# Fitting a minibinder to a fish pentraxin

An exposed strand offers backbone hydrogen bonds, but when oily patches and charged side chains lie beside it, a binder has to satisfy several kinds of chemistry at once. That was the problem posed by this site on a pentraxin family member from Oryzias melastigma.

Target sequence: MTAEHWSGPSMFFFHLLKISLFLCFSGTLSMRTVTFPYQTSHSYVEIIPMMEMELGAFTLCMQVATEITGKQKSILFAYRKKDNELNVWRELNGRISLYLGDGYSDSFKVPDLGPLNSHLCLTWDSRTGATNLFMDGRRSLTKFLRKGHIIPAGGKVFLGQDPDDIEQMQSGFNADECLVGEVSDVNLWDSVLSDTLRGNVINWETANLRERGNTEIINRRV

Starting minibinder, 63 residues: MIEYYRDLPLAMVLRLTVRELDRQLQRNPGYFVLAKLTVDISENEDGRLSTDYEIRYRLRRRQ

The predicted pose of the binder on its target:
């Protein structure tokens, strides 16, 4: 580790390391993308996590695009038992909300989702309740939600729909809450802002995805 | 084009960079994209680390 003088705006900084990487991209990269082309009460994808989801902290990241804004709220990620143990919503007014069990939620004002792909991350730490949202690399103000809580194991993960109860999966969900659009690059870590490229609870590259209804899993250019 | 990020995980910066590279390639068929990512780690007086990222993008025609 080499310390160097850094002439940035802060007089208190000392350079420890400065690395430059040169990248050349001339071809296409592709990634599995889950599509929900229609508003339905029955289309979804189940993600099989790599481990049981007993979480005292998390980072959830995803890429999402949708054109169905202003008409309904949309589920972005649902980890569900009987309660909505870790649910992320795009609300009717464009706010992004996080639920950590029935009766515990907070929301963030961000640029609304649209047909162009957005990169979204949410972080939460049980020890403090500290909760942050990152939209395209821009960090929200910190909010505090359900300090001391542990997200319980035993649920299932869904994209596109939010089931009421995983023990009694309904024929038909609520189409007024479904996602119409595309989701990819869903990763979940059991820590706040991990340095790894892929989640240790959900790794999008290897995740088992089980689709139902009018949904497709395609390889799309990144 | 130049993008700046501060105090984010490298993995998040890389995903944002890849997304921008894809956008540039889609908008500019027949080109490849050169990207220079600079990571600058510094220590303030209280011993906390700060990480600064700079990504410079340049397009070059393939032929």
């Amino acid at each position: 580790m080499t310390a160097e003088h850094w002439s940035g705006p802060s007089m208190f900084f000392f350079h420890l390391l400065k690395i430059s990487l040169f990248l050349c991209f001339s071809g296409t990269l592709s990634m599995r993308t889950v599509t929900f082309p229609y508003q339905t009460s029955h289309s979804y994808v189940e993600i099989i996590p790599m481990m049981e989801m007993e979480l005292g902290a998390f980072t959830l990241c995803m890429q999402v695009a949708t054109e169905i804004t202003g008409k309904q709220k949309s589920i972005l990620f649902a980890y569900r038992k009987k309660d909505n143990e870790l649910n992320v919503w795009r609300e009717l007014n464009g706010r992004i909300s996080l639920y950590l069990g029935d009766g515990y939620s907070d929301s963030f004002k961000v640029p609304d989702l649209g047909p162009l792909n957005s990169h979204l991350c949410l972080t939460w730490d049980s020890r403090t309740g500290a909760t942050n949202l990152f939209m395209d690399g821009r960090r929200s103000l910190t909010k505090f939600l359900r300090k001391g809580h542990i997200i319980p194991a035993g649920g299932k993960v869904f994209l596109g729909q939010d089931p009421d109860d995983i023990e009694q999966m309904q024929s038909g969900f609520n189409a007024d809450e479904c996602l119409v659009g595309e989701v990819s690059d869903v990763n979940l870590w059991d820590s706040v802002l991990s340095d790894t490229l892929r989640g240790n609870v959900i790794n999008w590259e290897t995740a088992n995805l089980r689709e139902r209804g009018n949904t497709e899993i395609i390889n799309r250019r990144v | 084009m130049i993008e700046y990020y501060r105090d984010l995980p490298l993995a998040m910066v890389l995903r944002l960079t890849v997304r921008e590279l894809d956008r540039q390639l889609q908008r500019n068929p027949g080109y490849f994209v050169l990207a220079k990512l600079t990571v600058d780690i510094s220590e303030n007086e209280d011993g906390r680390l700060s990480t600064d990222y700079e990504i410079r993008y340049r397009l070059r025609r393939r032929q």

The binder's second strand paired with the target from L17 to F25, while its helix lay against target residues including F134, D136 and D185. All structures and binding effects here came from computer models, and none was measured. Each step altered the template, meaning the best design so far. Residues belong to the binder unless marked as the target's.

1. A11L, D40W and E43F came out behind in the prediction. On the helix, A11 had rested against target L197, while strand residues D40 and E43 had only grazed the target. Trading two acids for large aromatics made the strand much oilier, but the variant could not be placed reliably, so no contacts explain the loss.

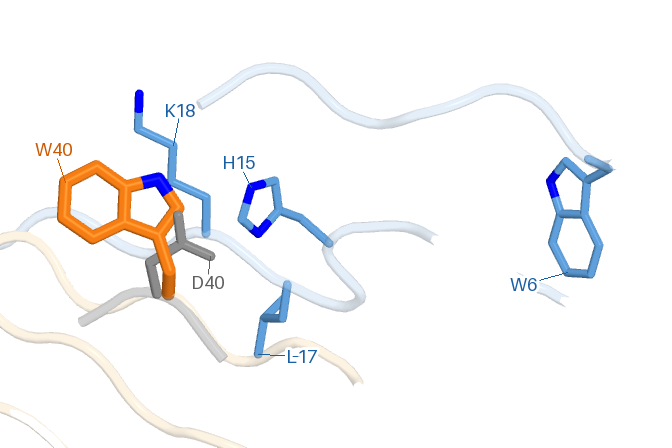
D40W beside target W6, H15, L17 and K18, with the old side chain in gray, the new one in orange and target residues in blue. Only one of the repeated predictions is pictured each time, with dashes for its possible hydrogen bonds; only those that persist from model to model count as bonds in the text.

2. Q26I, I41N and E45R were predicted to be harmless but no improvement, leaving the template unchanged. N41 gave up side-chain contact with target L17 yet formed backbone hydrogen bonds with target L16 and L17, suggesting that pairing here did not require a hydrophobic residue. Loop residue R45 still met target F12, and helix residue I26 had no steady partner.

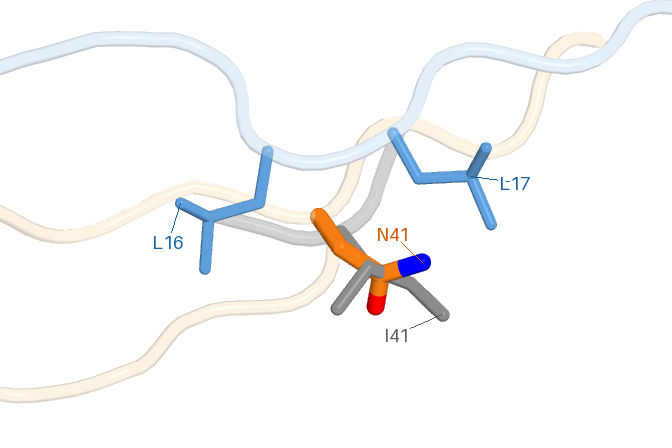
I41N next to target L16 and L17.

3. A11I and E45L came out level in the prediction and were not kept. The larger I11 reached target D195 as well as L197, whereas L45 largely let go of target F12. Position 11 apparently had room for more than a methyl group.

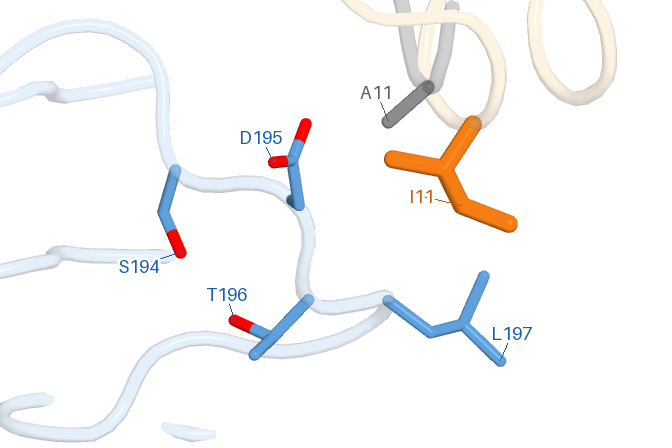
A11I beside the target loop from S194 to L197.

4. L8Y and V39M were expected to hurt. Loop residue L8 had nestled against target F134 and G137, and V39 had paired its backbone with target I19. A phenol ring or a longer, unbranched chain might have fitted poorly, but without a dependable model of the complex the cause stayed open.

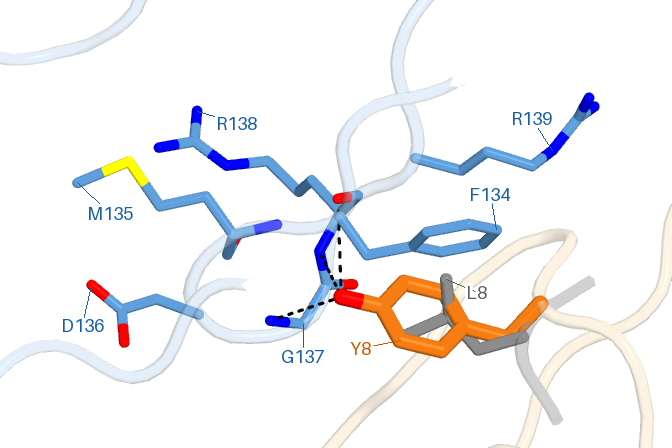
L8Y with target residues F134 through R139.

5. V18E, F32D and V39I came out ahead in the prediction and formed the new template. Helix position 18 switched from target V222 to target L29, and D32 kept target S26 while losing the old ring's contact with target C24. I39 preserved the backbone bond to target I19, along with the beta-branched shape that suits strands. No single change could be credited.

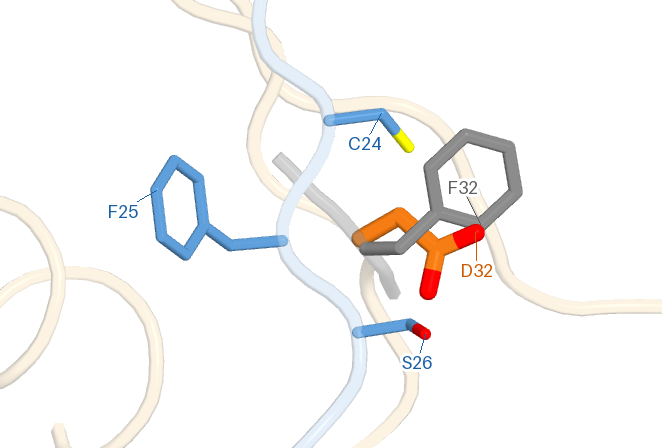
F32D near target C24, F25 and S26.

6. D22S and D40T were predicted to be helpful, and both were carried forward. On the helix, S22 stayed against target V222 and added a hydrogen bond to its backbone, so a small neutral hydroxyl may have suited that spot better than an acid. T40 still touched target H15 but lost the hydrogen bond to it and the contact with target K18.

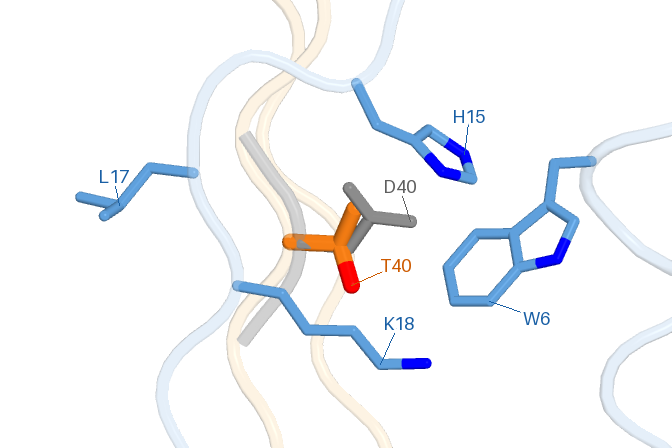
D40T among target W6, H15, L17 and K18.

7. With L37F and I39T, the design fell behind in the prediction. Both strand positions kept their backbone bonds, to target L21 and I19 respectively, and F37 even added contact with target L23. These contacts do not explain the decline, though the ring may have been awkward or threonine too polar for its oily neighbors.

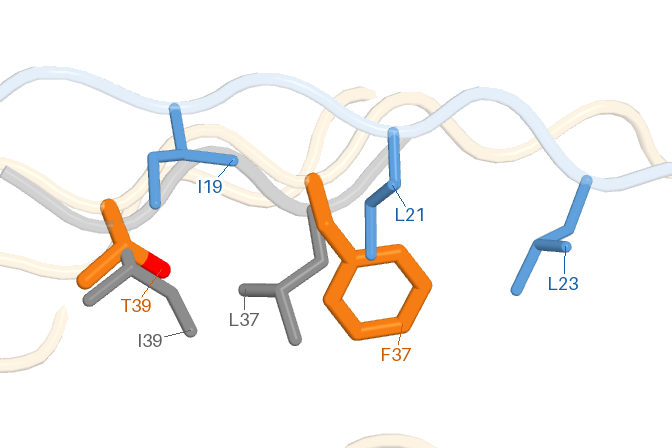
L37F and I39T opposite target I19, L21 and L23.

8. R15L, T40Q and E43W were predicted to be harmful. From the helix, R15 had formed a salt bridge with target D185 and a hydrogen bond to the backbone of target L197. Leucine could make neither and leaned on target H119 instead. Q40 moved to target L16, and the backbone bond at 43 shifted from target F14 to H15. Either the lost charge pair or the altered strand pairing could have been responsible.

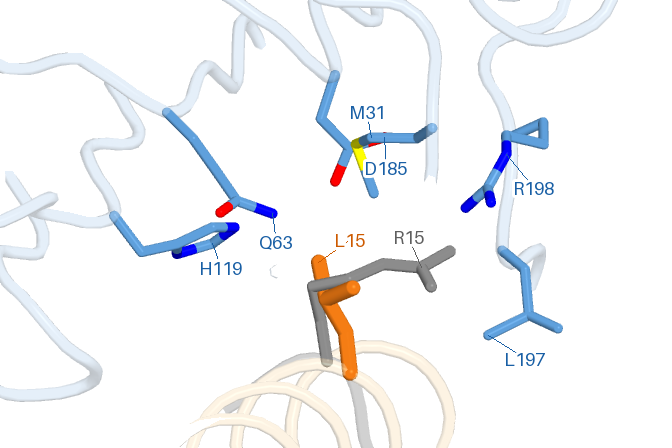
R15L with target H119, D185, L197 and R198.

9. Y5V and L21F were expected to hurt badly. Y5, on the first strand, had lain across target G137 and R138, and helix residue L21 had met target F25. The pair removed a broad ring from one contact and added bulk at another, but no trustworthy arrangement emerged to show which mattered.

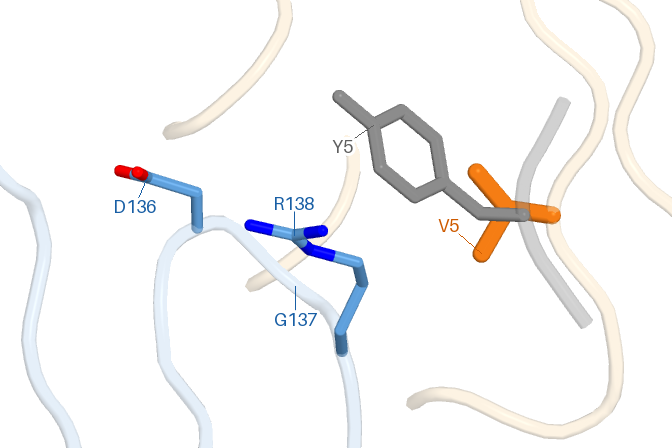
Y5V beside target D136, G137 and R138.

10. P9E and L34F came out far behind in the prediction. Loop residue P9 had touched target L193, and strand residue L34 had touched target C24. Replacing proline may have loosened the loop while putting charge beside a hydrophobic partner, although the variant's position was too uncertain to check this.

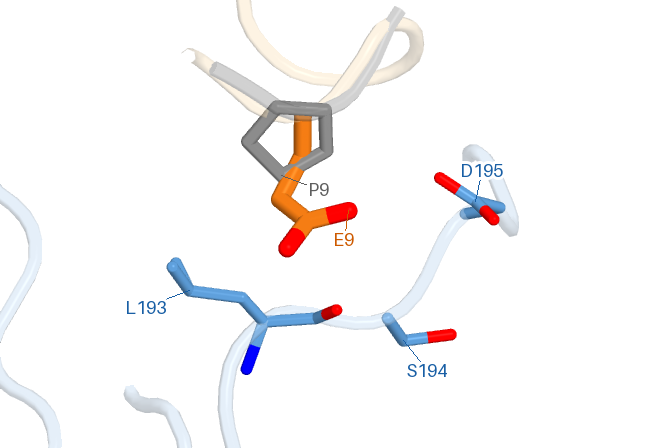
P9E, overlaid on the template's pose, near target L193, S194 and D195.

11. M12D, T38V and E43R were predicted to be very harmful. Helix residue M12 had sat against target C121 and F134, a nonpolar patch where burying aspartate would probably be costly. Valine lacked the hydroxyl with which T38 had bonded to target S20, and R43 reversed the charge beside target L16. With no reliable complex, each remained a possible cause.

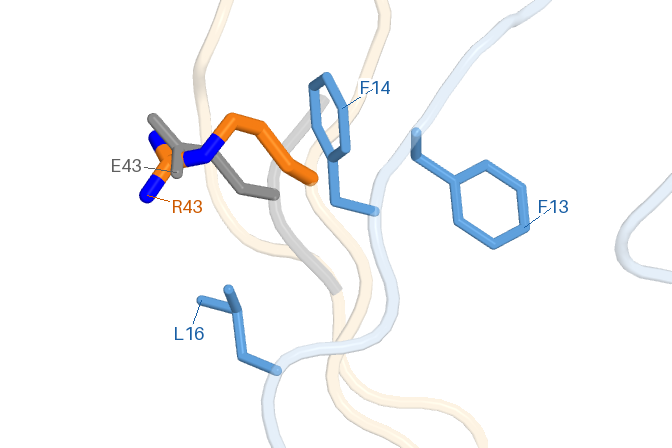
E43R, superimposed on the template's pose, with target F13, F14 and L16.

12. L10A, I39M and I41Y were expected to hurt. Helix position 10 had no steady target contact before or after. The backbone bonds at 39 and 41 survived, but Y41 lost side-chain contact with target L17. A similar loss had been tolerated in step 2, which cast some suspicion on tyrosine's bulk or on M39, also present in step 4.

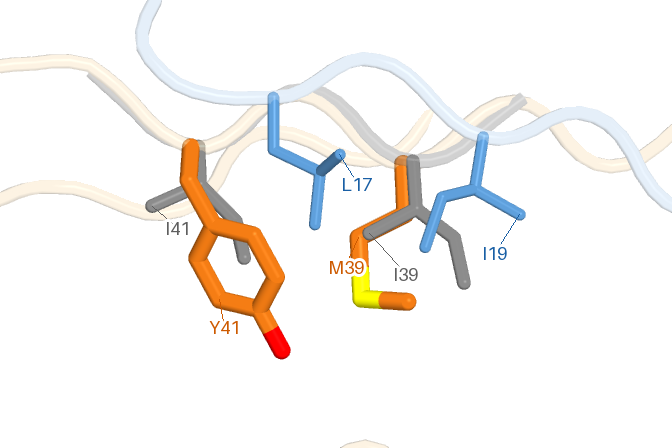
I41Y and I39M across from target L17 and I19.

13. Y5G and S42Y put the design behind in the prediction. Glycine made a backbone hydrogen bond with target G137 but had no side chain to cover target G137 and R138. On the second strand, Y42 lost serine's contact with target F13 and only brushed target H15 and L16. Poorer packing at either position could account for the result.

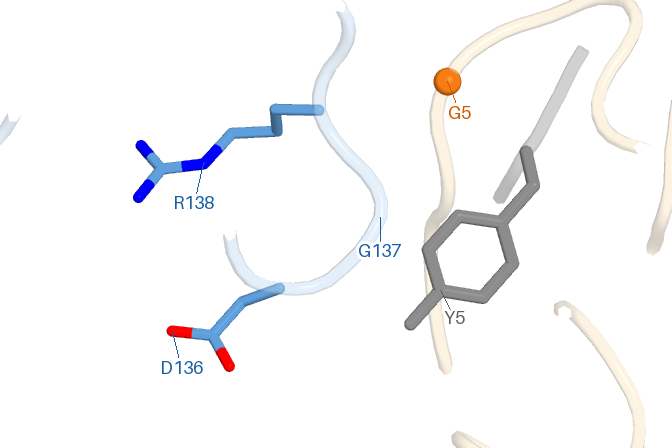
Y5G at the target loop of D136, G137 and R138.

14. Y4H and T40D were predicted to be neutral, so the template stood. The restored D40 regained its hydrogen bond to target H15 and its contact with target K18, while H4 lost the backbone hydrogen bond that Y4 had made to target R138. The effects may have cancelled, or both may have been small.

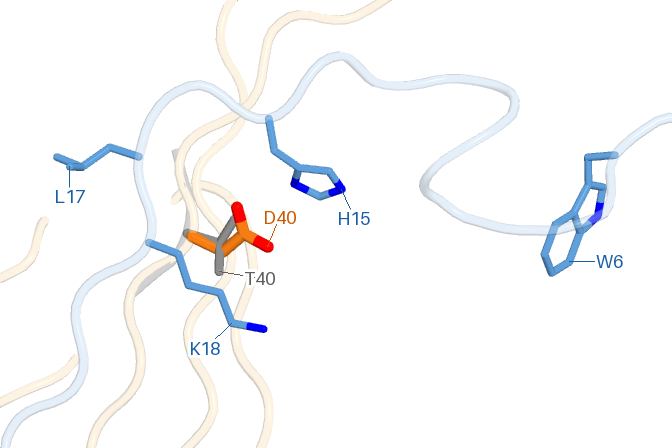
T40D with target W6, H15, L17 and K18.

15. L21A, T40D and R62K were expected to help, and all entered the template. A21 still touched target F25, and T17 and E18 now joined it, as though the smaller side chain let the helix settle around that ring. D40 again engaged target H15 and K18, though that had brought no net gain in step 14. Near the binder's end, K62 only skimmed target S26 and G27, as arginine had.

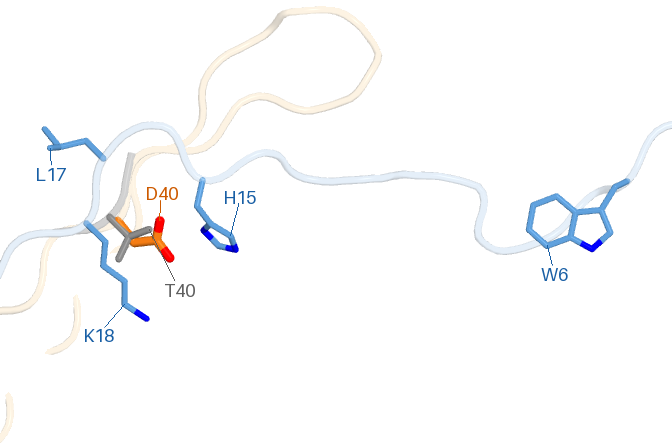
T40D shown against target H15 and K18, along with target W6 and L17.

16. R19T and E45M came out ahead in the prediction and were kept. Helix residue R19 had made a salt bridge with target D136 and a hydrogen bond to the backbone of target N117. The shorter T19 instead bonded to target Q63 and fitted against target N117, S118 and H119. M45 added target F12 to the existing contact with target M11. Closer packing at either site may have outweighed the lost bridge.

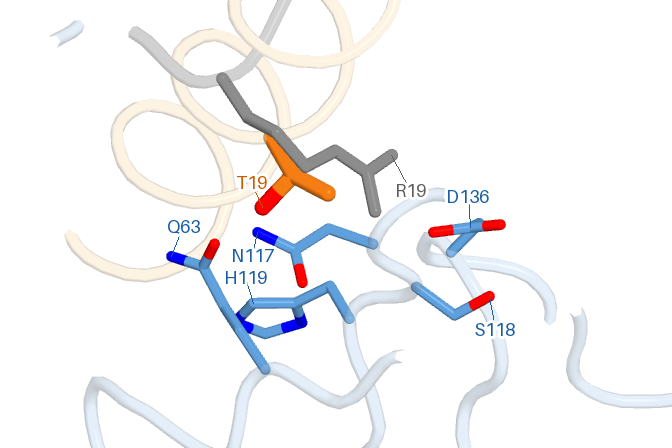
R19T among target Q63, N117, S118, H119 and D136.

17. A21V, R27F and V33L were predicted to be strongly harmful. V21 still met target F25, but T17 and E18 lost it, perhaps because branched valine, a poorer helix former than alanine, disturbed the fit. F27 gave up arginine's contact with target L116, while L33 retained the backbone bond to target F25.

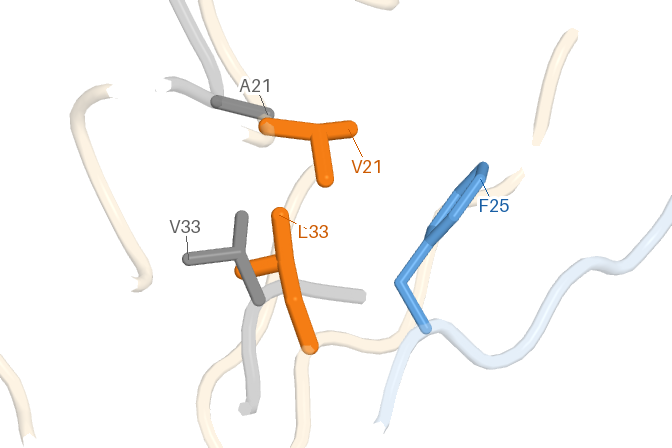
V33L and A21V around target F25.

18. Y5W, D32S and L37Y fell far behind in the prediction. Y5 had covered target G137 and R138 and hydrogen-bonded to the backbone of target D136, a combination tryptophan might not reproduce. D32 had bonded to target S26, and L37 had both paired with and pressed against target L21. The variant had no credible placement, leaving its own contacts unknown.

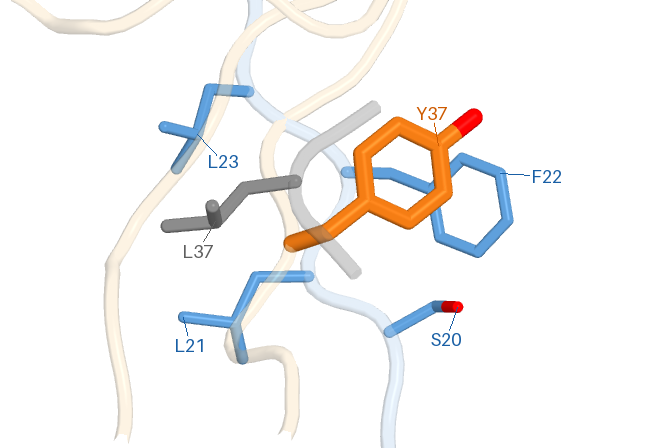
L37Y, laid onto the template's pose, beside target S20 through L23.

The best design overall was the template from step 16, which came out far ahead of the start in the prediction and had a confidently modelled interface. It carried V18E, R19T, L21A, D22S, F32D, V39I, E45M and R62K, with position 40 back at aspartate.

Final sequence: MIEYYRDLPLAMVLRLTETEASRQLQRNPGYDVLAKLTIDISENMDGRLSTDYEIRYRLRRKQ

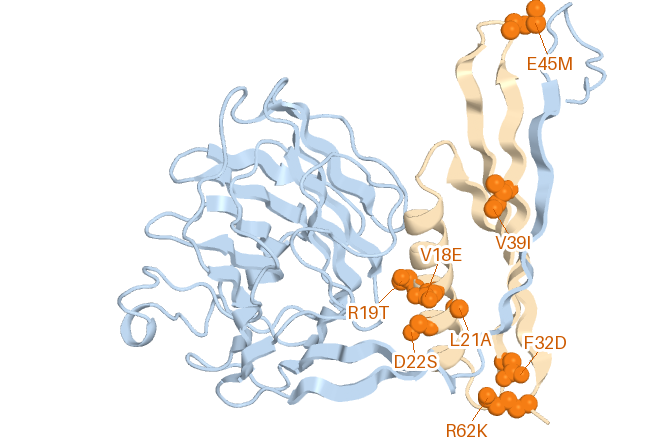
The whole final complex, with the target in pale blue, the binder in pale orange and side chains that differ from the start as orange spheres.

Because every step combined changes, the preferences at single positions are inferences. The predictions favored a long binder strand paired with the target from F14 to F25, through the backbones of positions 33, 35, 37, 39, 41 and 43. Along it they favored aliphatic side chains at 37 and 39, beta-branched at 39, and small polar groups at 32, 38 and 40 to bond with target S26, S20 and H15.

Elsewhere they favored tyrosine at 5 over target G137 and R138, nonpolar L8 and M12 on target F134, proline at 9 by target L193, and arginine at 15 opposite target D185. Small residues suited the middle of the helix: threonine at 19 near target Q63, alanine at 21 against target F25, and serine at 22. Variants were predicted to bind less well when they replaced Y5 or R15, put an acid at 9 or 12, placed methionine or threonine at 39, or introduced aromatic rings at 21, 37 or 43.